The target is a YecA family protein from Wohlfahrtiimonas, possibly a single domain of it. Its site is largely helical, with nonpolar side chains bordered by acidic ones.

Target sequence: MSANQDVLYKEYQEVLAGLNPSEAQGILIAYICAHPNEAVLLWIKELSRLTNDGIKEGDLLVQLYKETVQSLNDLNFTFTPLLPEDADIYQKIAALQQCGEGLVYGIGMNHLKLEGDAYEFMNDLIEFTHADFEPEDEIDDEATEQDFEEILEFVRMGILLIYHEILQTTEAKKPKA

Starting binder, 63 residues: EEEEEEEEEEFEAFKARLAELAKEMIENGYSPEDIAQVFVLLELAYRVFRGRKIIRKKGFRIR

Predicted structure:
């Protein structure tokens, strides 16, 4: 995501008319999986529906789409969910949970069928989105940061697994080329 | 520290199995791109499996 270092989370918030940017990206990932050639159009249509036609500009959303597709296809596994920069760890976890909710929602809306390890991860993701992460008294900031990084890595790898499993399944169903 | 050694042994065993699979796929005429896609899936599945174990061990409050 080096090319997008200047686009802040709050800028995405402004164009999304109250929809959480992390959730919007989760929904996007499902549309990329289900409709790789039409994803951006169908995604923006869905966002407009969810915000009662609140989407007034699409340029930043198209940019997010392009960067998300690029990172999902990167063999260095560079994909990471869109998260707020000026947030504490628990706010980042909540945003990560929102991304998971968006993905689960989009998987349902697009009737995506997951199998094997991707299906198992989807169940993990659903549990994660319902988990309650609250600050404890006398928080060890170093341990909390480590826990966040491990959760983030798990979610990153799981989303990549879902994407690539569906990509391979779609390729397997094509007529012999 | 025992866990670190065990994880290194598991990763090395995983890599050895990937090398064997690559040989079989080459012999069966798979393209480098097809092999890379399969390897991406296998590595991701492995990383998800390990991540799940780490997270369940740490014990976050979940409800």
């Amino acid at each position: 995501m080096s090319a997008n270092q200047d686009v802040l989370y709050k800028e995405y918030q402004e164009v999304l008319a109250g929809l959480n940017p992390s959730e919007a990206q989760g929904i996007l990932i499902a549309y990329i999986c289900a409709h790789p050639n039409e994803a951006v159009l169908l995604w923006i249509k869905e966002l407009s529906r969810l915000t009662n036609d609140g989407i007034k500009e699409g340029d930043l959303l198209v940019q997010l789409y392009k960067e998300t597709v690029q990172s999902l296809n990167d063999l260095n596994f560079t994909f990471t969910p869109l998260l707020p920069e000026d947030a504490d760890i628990y706010q980042k976890i909540a945003a990560l949970q929102q991304c998971g909710e968006g993905l689960v929602y989009g998987i349902g809306m697009n009737h995506l069928k997951l199998e094997g390890d991707a299906y198992e991860f989807m169940n993990d993701l659903i549990e994660f989105t319902h988990a309650d992460f609250e600050p404890e008294d006398e928080i060890d900031d170093e341990a909390t940061e480590q826990d966040f990084e491990e959760i983030l890595e798990f979610v990153r790898m799981g989303i990549l697994l879902i994407y690539h499993e569906i990509l391979q399944t779609t390729e397997a169903k094509k007529p012999k080329a | 520290e025992e866990e670190e050694e065990e994880e290194e042994e598991e990763f090395e065993a995983f890599k050895a199995r990937l090398a064997e699979l690559a040989k079989e796929m080459i012999e069966n005429g798979y393209s480098p791109e097809d092999i890379a896609q399969v390897f991406v899936l296998l590595e991701l599945a492995y990383r998800v499996f390990r991540g799940r174990k780490i997270i369940r061990k740490k014990g976050f409050r979940i409800r």

The binder lays its second helix against target F77, F121, F154, M157 and L161, and its terminal loop reaches target F133. All structures and effects on binding here are computational predictions, not measurements. Each variant mutates the working design, the best binder so far.

## Variant 1

With N28→A, L44→T and I62→R, predicted engagement of the target wanes sharply, and no reliable pose emerges. Binder N28 and I62 make little or no contact, whereas L44, in the second helix, rests against target F77, L160, L161 and H164. Small, polar threonine probably suits that greasy patch poorly.

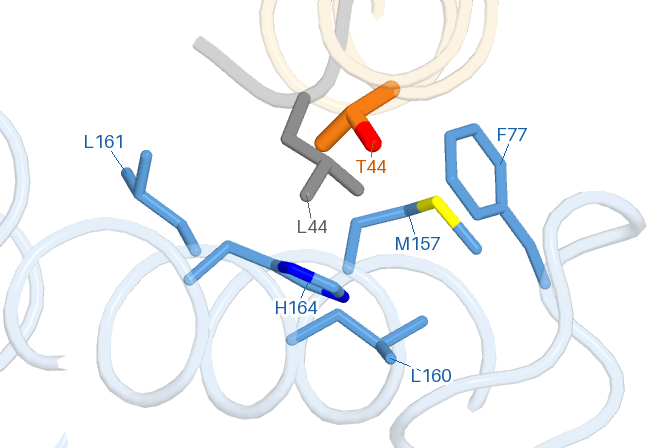
L44→T overlaid on the earlier pose near F77, L160, L161 and H164, with the old side chain gray, the new orange and target residues blue. These views use one predicted model apiece and draw its polar contacts as dashes; the text follows the consensus of the predictions, so the two can differ.

## Variant 2

Applying L41→V and L44→T yields a much looser predicted binder, again without a dependable pose. Binder L41 originally touches target E165. Threonine at 44 is common to both variants so far, strengthening the suspicion against it.

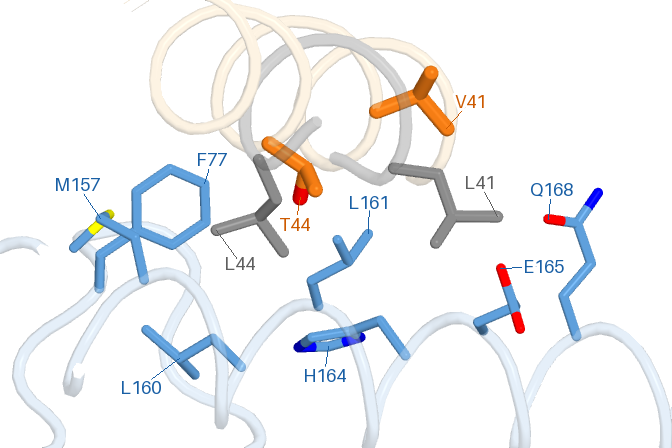
L41→V and L44→T overlaid on the earlier pose near target F77, L161 and E165.

## Variant 3

With E43→R, L44→Y and R47→V, the binder likely ranks far below the working design and cannot be placed with confidence. All three original side chains touch target F77, so disturbing them together may dismantle its packing.

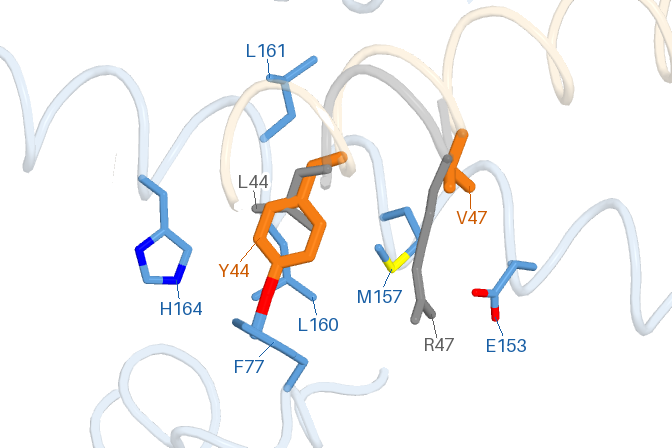
L44→Y and R47→V near target F77, M157 and L161.

## Variant 4

With A36→Q and L41→V, predicted binding surpasses that of the working design. Binder Q36 grazes target L75, where alanine made no lasting contact, and V41 adds target H164 and Q168 to E165. Farther along, binder F60 gains target F154 and I62 gains Y90. Compact valine may let the helix seat better, though neither mutation is tested alone. Both are carried forward.

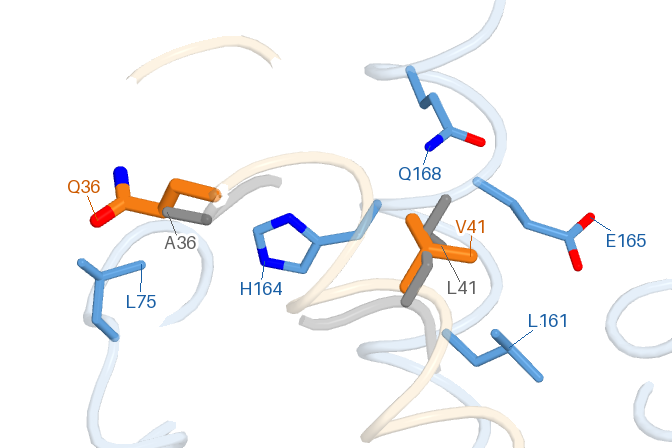
A36→Q and L41→V near target L75, H164, E165 and Q168.

## Variant 5

Following V41→L and F60→E, predicted affinity decreases. Leucine keeps valine's partners, but in the binder's loop, E60 abandons phenylalanine's contacts with target E127, F128, F133, I151 and F154. A carboxylate is a poor match for that aromatic, acid-edged surface, making it the likelier cause.

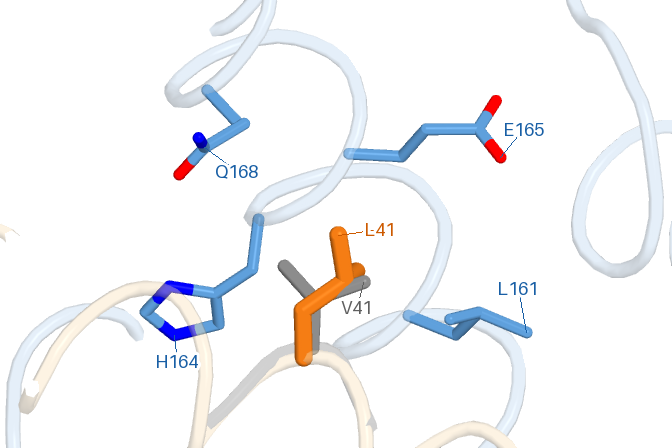
V41→L near target H164, E165 and Q168.

## Variant 6

Next come L44→M, I62→V and R63→L, and the resulting binder is predicted to be far looser, with no trustworthy pose. Besides L44, this disturbs binder I62, nestled among target I89, Y90, F133 and F148, and R63, whose backbone hydrogen-bonds to target T144 and D147. Even conservative swaps may add up when both ends of an interface change.

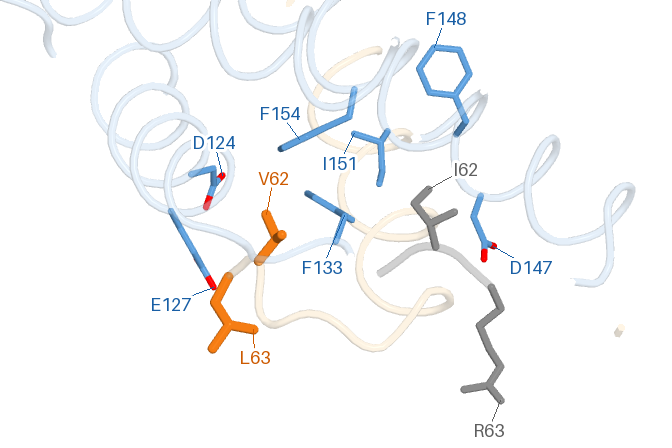
I62→V and R63→L overlaid on the earlier pose near target F133, D147 and F148.

## Variant 7

With Q37→E and L44→G, modelled engagement falls steeply and the pose becomes uncertain. Glycine removes the side chain covering target L160 and L161 and tends to destabilize helices. Binder Q37 lies against target Q168 and E171, so glutamate could add repulsion.

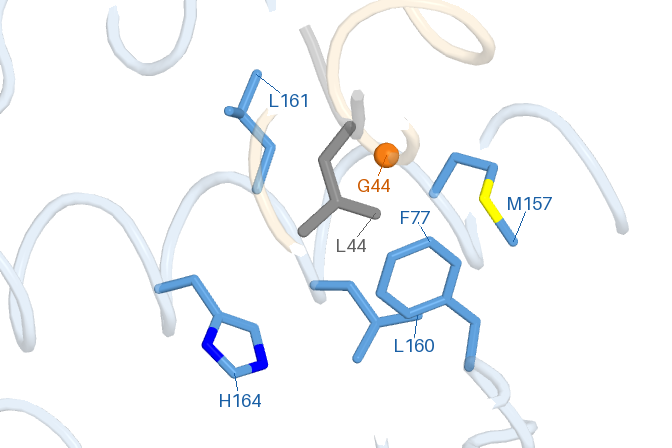
L44→G overlaid on the earlier pose near target F77, L160 and L161.

## Variant 8

Together, Q36→W, R47→V and F60→Y yield a looser predicted binder. Binder W36 packs against target L75, but V47 loses F77, keeping only M157. Y60 shifts to target A131 and F133, away from F128, I151 and F154, perhaps because its hydroxyl resists burial.

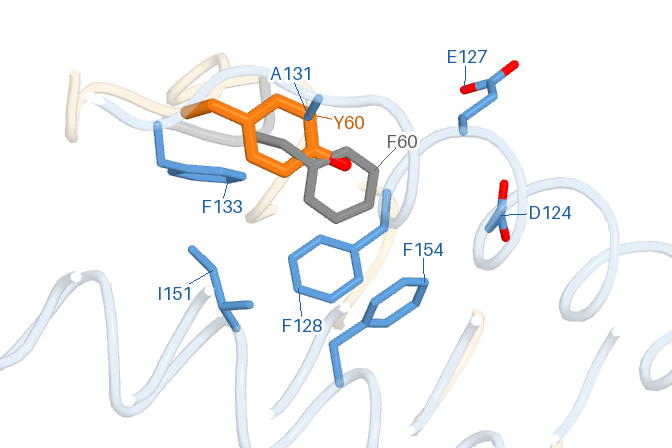
F60→Y near target F128, A131, F133 and F154.

## Variant 9

With V38→N and V48→A, the binder is expected to rank far below the working design. Binder N38 gains a hydrogen bond to target Q168, but A48 keeps only M157 and L161, losing F121, and the pose shifts. A new hydrogen bond apparently cannot repay lost packing in the middle of the helix.

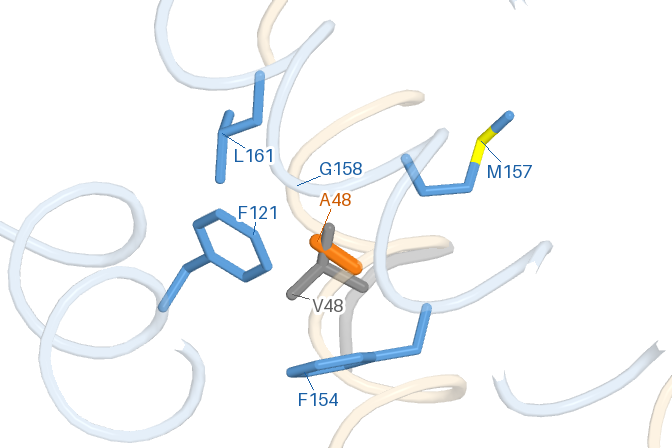
V48→A near target F121, M157 and L161.

## Variant 10

With V41→K and I62→Y, computed binding trails that of the working design. Binder K41 forms a salt bridge with target E165 but gives up H164 and Q168. Y62 retains only target F133 from isoleucine's pocket, suggesting the ring does not fit there. Either change could contribute.

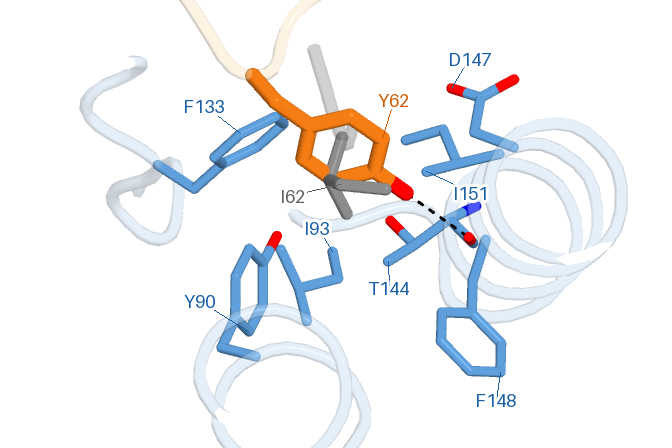
I62→Y near target Y90, F133 and F148.

## Variant 11

After E43→Y and L44→F, predicted affinity drops. Binder Y43 still touches target F77, and F44 keeps leucine's partners while adding M157. However, binder R47 loses target F77 and Q37 loses E171. The rings may crowd their neighbors, though the contacts do not clearly explain the decline.

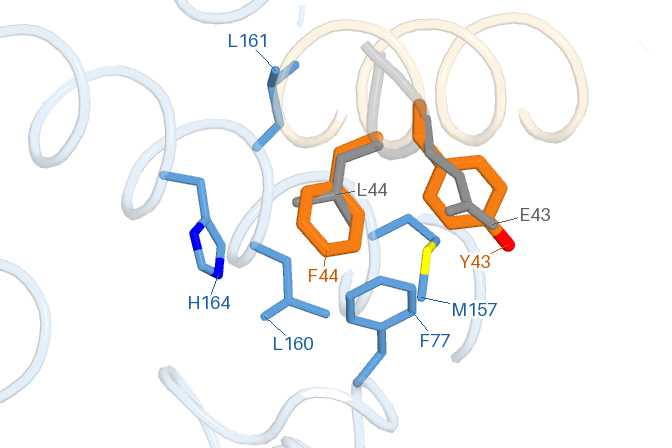
E43→Y and L44→F near target F77, M157 and H164.

## Variant 12

This variant carries R47→V and F60→G, and is predicted to bind much more loosely. Binder V47 again loses target F77, while G60 merely brushes A131 and D132. Removing the ring probably leaves target F128, I151 and F154 less well covered and makes the loop floppier.

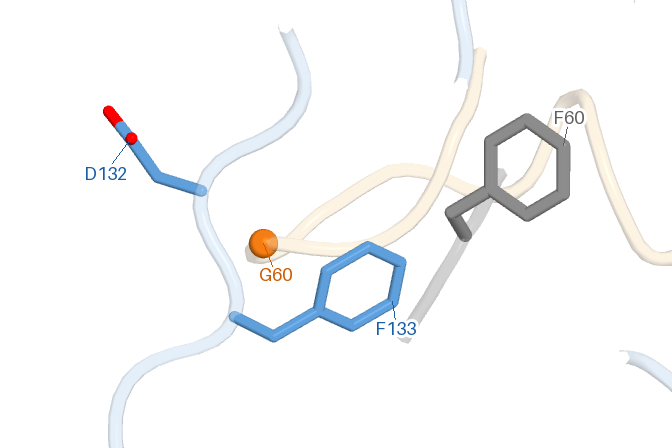
F60→G near target D132 and F133, with the old binder overlaid on the new pose.

## Variant 13

With Q37→V, V41→E and I55→V, predicted engagement weakens greatly. Binder V37 no longer reaches target E171, while E41 keeps its neighbors but puts a negative charge beside E165. V55 still touches target I151 and F154 with less bulk. Repulsion and thinner packing are both plausible causes.

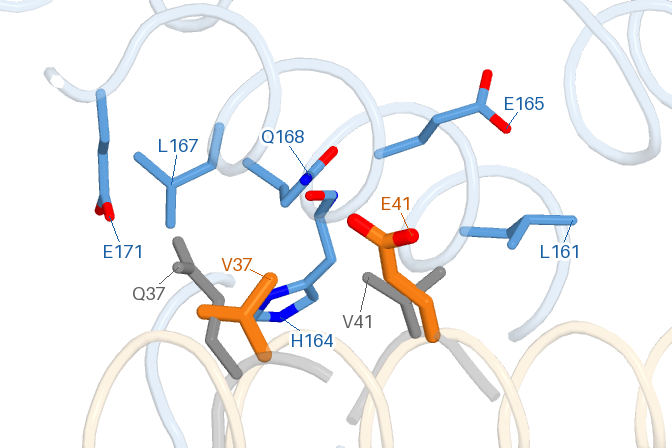
Q37→V and V41→E near target E165, Q168 and E171.

## Variant 14

Introducing V40→I and F60→L yields a binder predicted to be about equivalent to the working design, which stays unchanged. Binder I40 keeps target F77 and H164, and L60 settles against D147 and I151. Despite lost contacts, a sizable nonpolar side chain may suffice at 60.

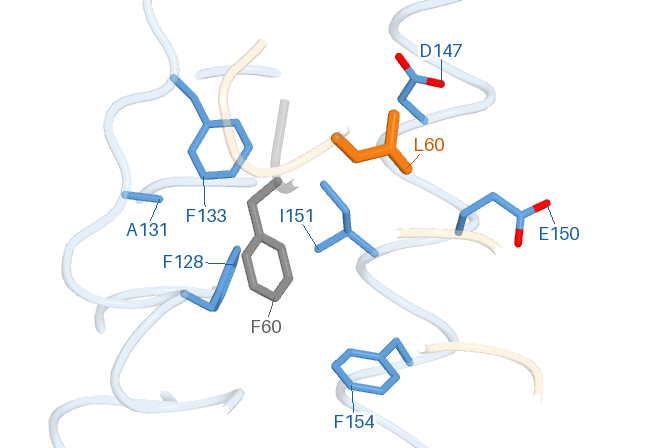
F60→L near target F133, D147 and I151.

## Variant 15

With V48→L, I54→R and F60→Y, the binder likely ranks below the working design. Binder L48 trades target L161 for F154 and G158, R54 only skims E150, and Y60 has no stable partner. Binder R52 also loses its salt bridge to target E120. Tyrosine again seems ill-suited, though leucine's extra bulk may contribute.

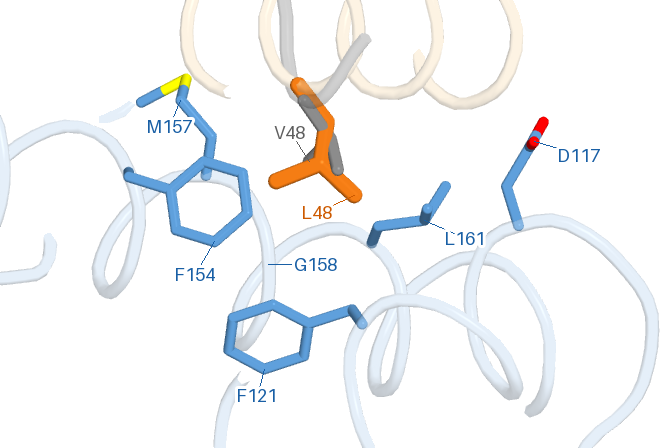
V48→L near target F121, F154, G158 and L161.

## Variant 16

With I55→L and I62→R, predicted binding resembles that of the working design, and neither is kept. Binder L55 adds target E150 to I151 and F154, while R62 leaves isoleucine's pocket entirely. Either that pocket is dispensable or gains elsewhere, such as binder V48 reaching target F154, compensate.

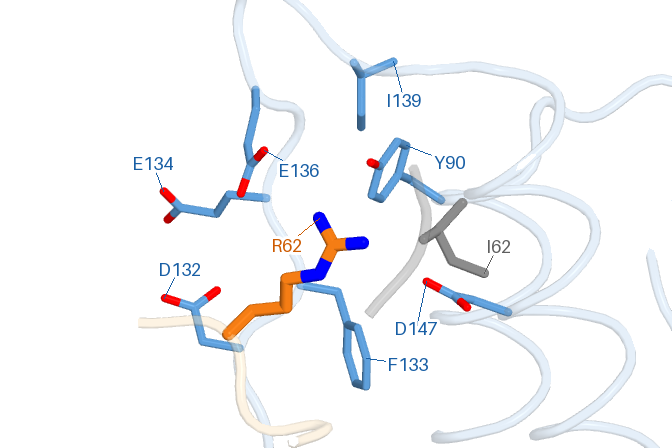
I62→R near target Y90, F133 and D147, with the old binder overlaid on the new pose.

## Variant 17

Following L44→H and R47→S, expected affinity falls sharply, leaving no credible pose. Histidine brings polarity to the patch around target L160 and L161, and serine is probably too short to replace arginine's packing on F77 and M157.

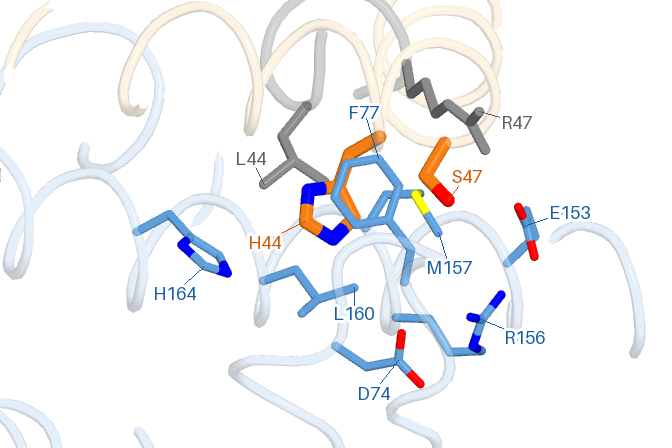
L44→H and R47→S overlaid on the earlier pose near target F77, M157 and L160.

## Variant 18

Here the mutations are Q37→M, E43→I and F49→R, and the result is a tighter predicted binder. Binder M37 keeps target Q168 and E171, and I43 offers F77 a nonpolar partner. R49 forms a salt bridge with target D117, where phenylalanine had no steady contact, and binder R47 leaves F77 to pair with E153. Better charge matching plausibly helps, though the credit cannot be divided. All three are kept.

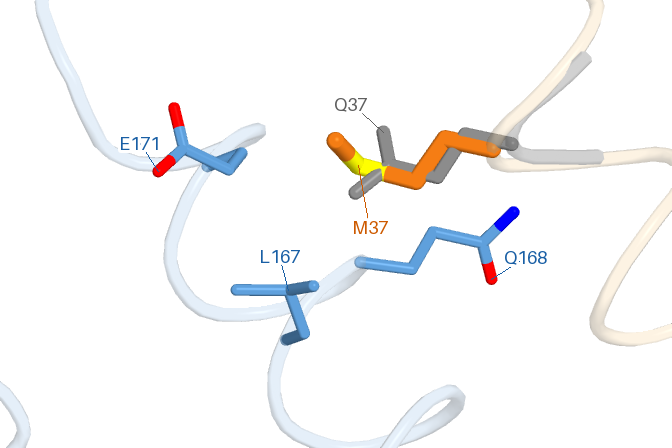
Q37→M near target L167, Q168 and E171.

## The final design

Variant 18 is the best overall, predicted to bind far better than the start through a confidently modelled interface. It carries A36→Q, Q37→M, L41→V, E43→I and F49→R.

Final sequence: EEEEEEEEEEFEAFKARLAELAKEMIENGYSPEDIQMVFVVLILAYRVRRGRKIIRKKGFRIR

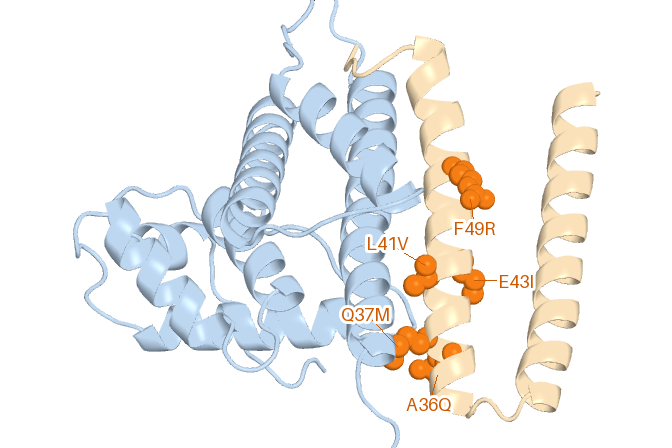
The final complex, with the target pale blue, the binder pale orange and side chains that differ from the start as orange spheres.

## What this target wants

The predictions favor a nonpolar helix face centered on binder L44 and V48, covering target F77, F121, M157, L160 and L161. Every variant replacing either fares worse, although always alongside other mutations. Binder V40, V41, I43 and I55 extend that face with medium-sized aliphatic side chains.

In the loop, position 60 favors phenylalanine, or apparently leucine, near target I151. Binder I62 fills the pocket by target Y90 and F148 but seems less essential.

Around this core, the favored design matches acids with positive charges: binder R47 with target E153, R49 with D117, R52 with E120 and D124, and K58 with D147 and E150.

The predictions argue against shrinking or enlarging 44 and 48, polar residues at 44, charge at 41, acids beside the target's acids, and glycine, glutamate or tyrosine at 60.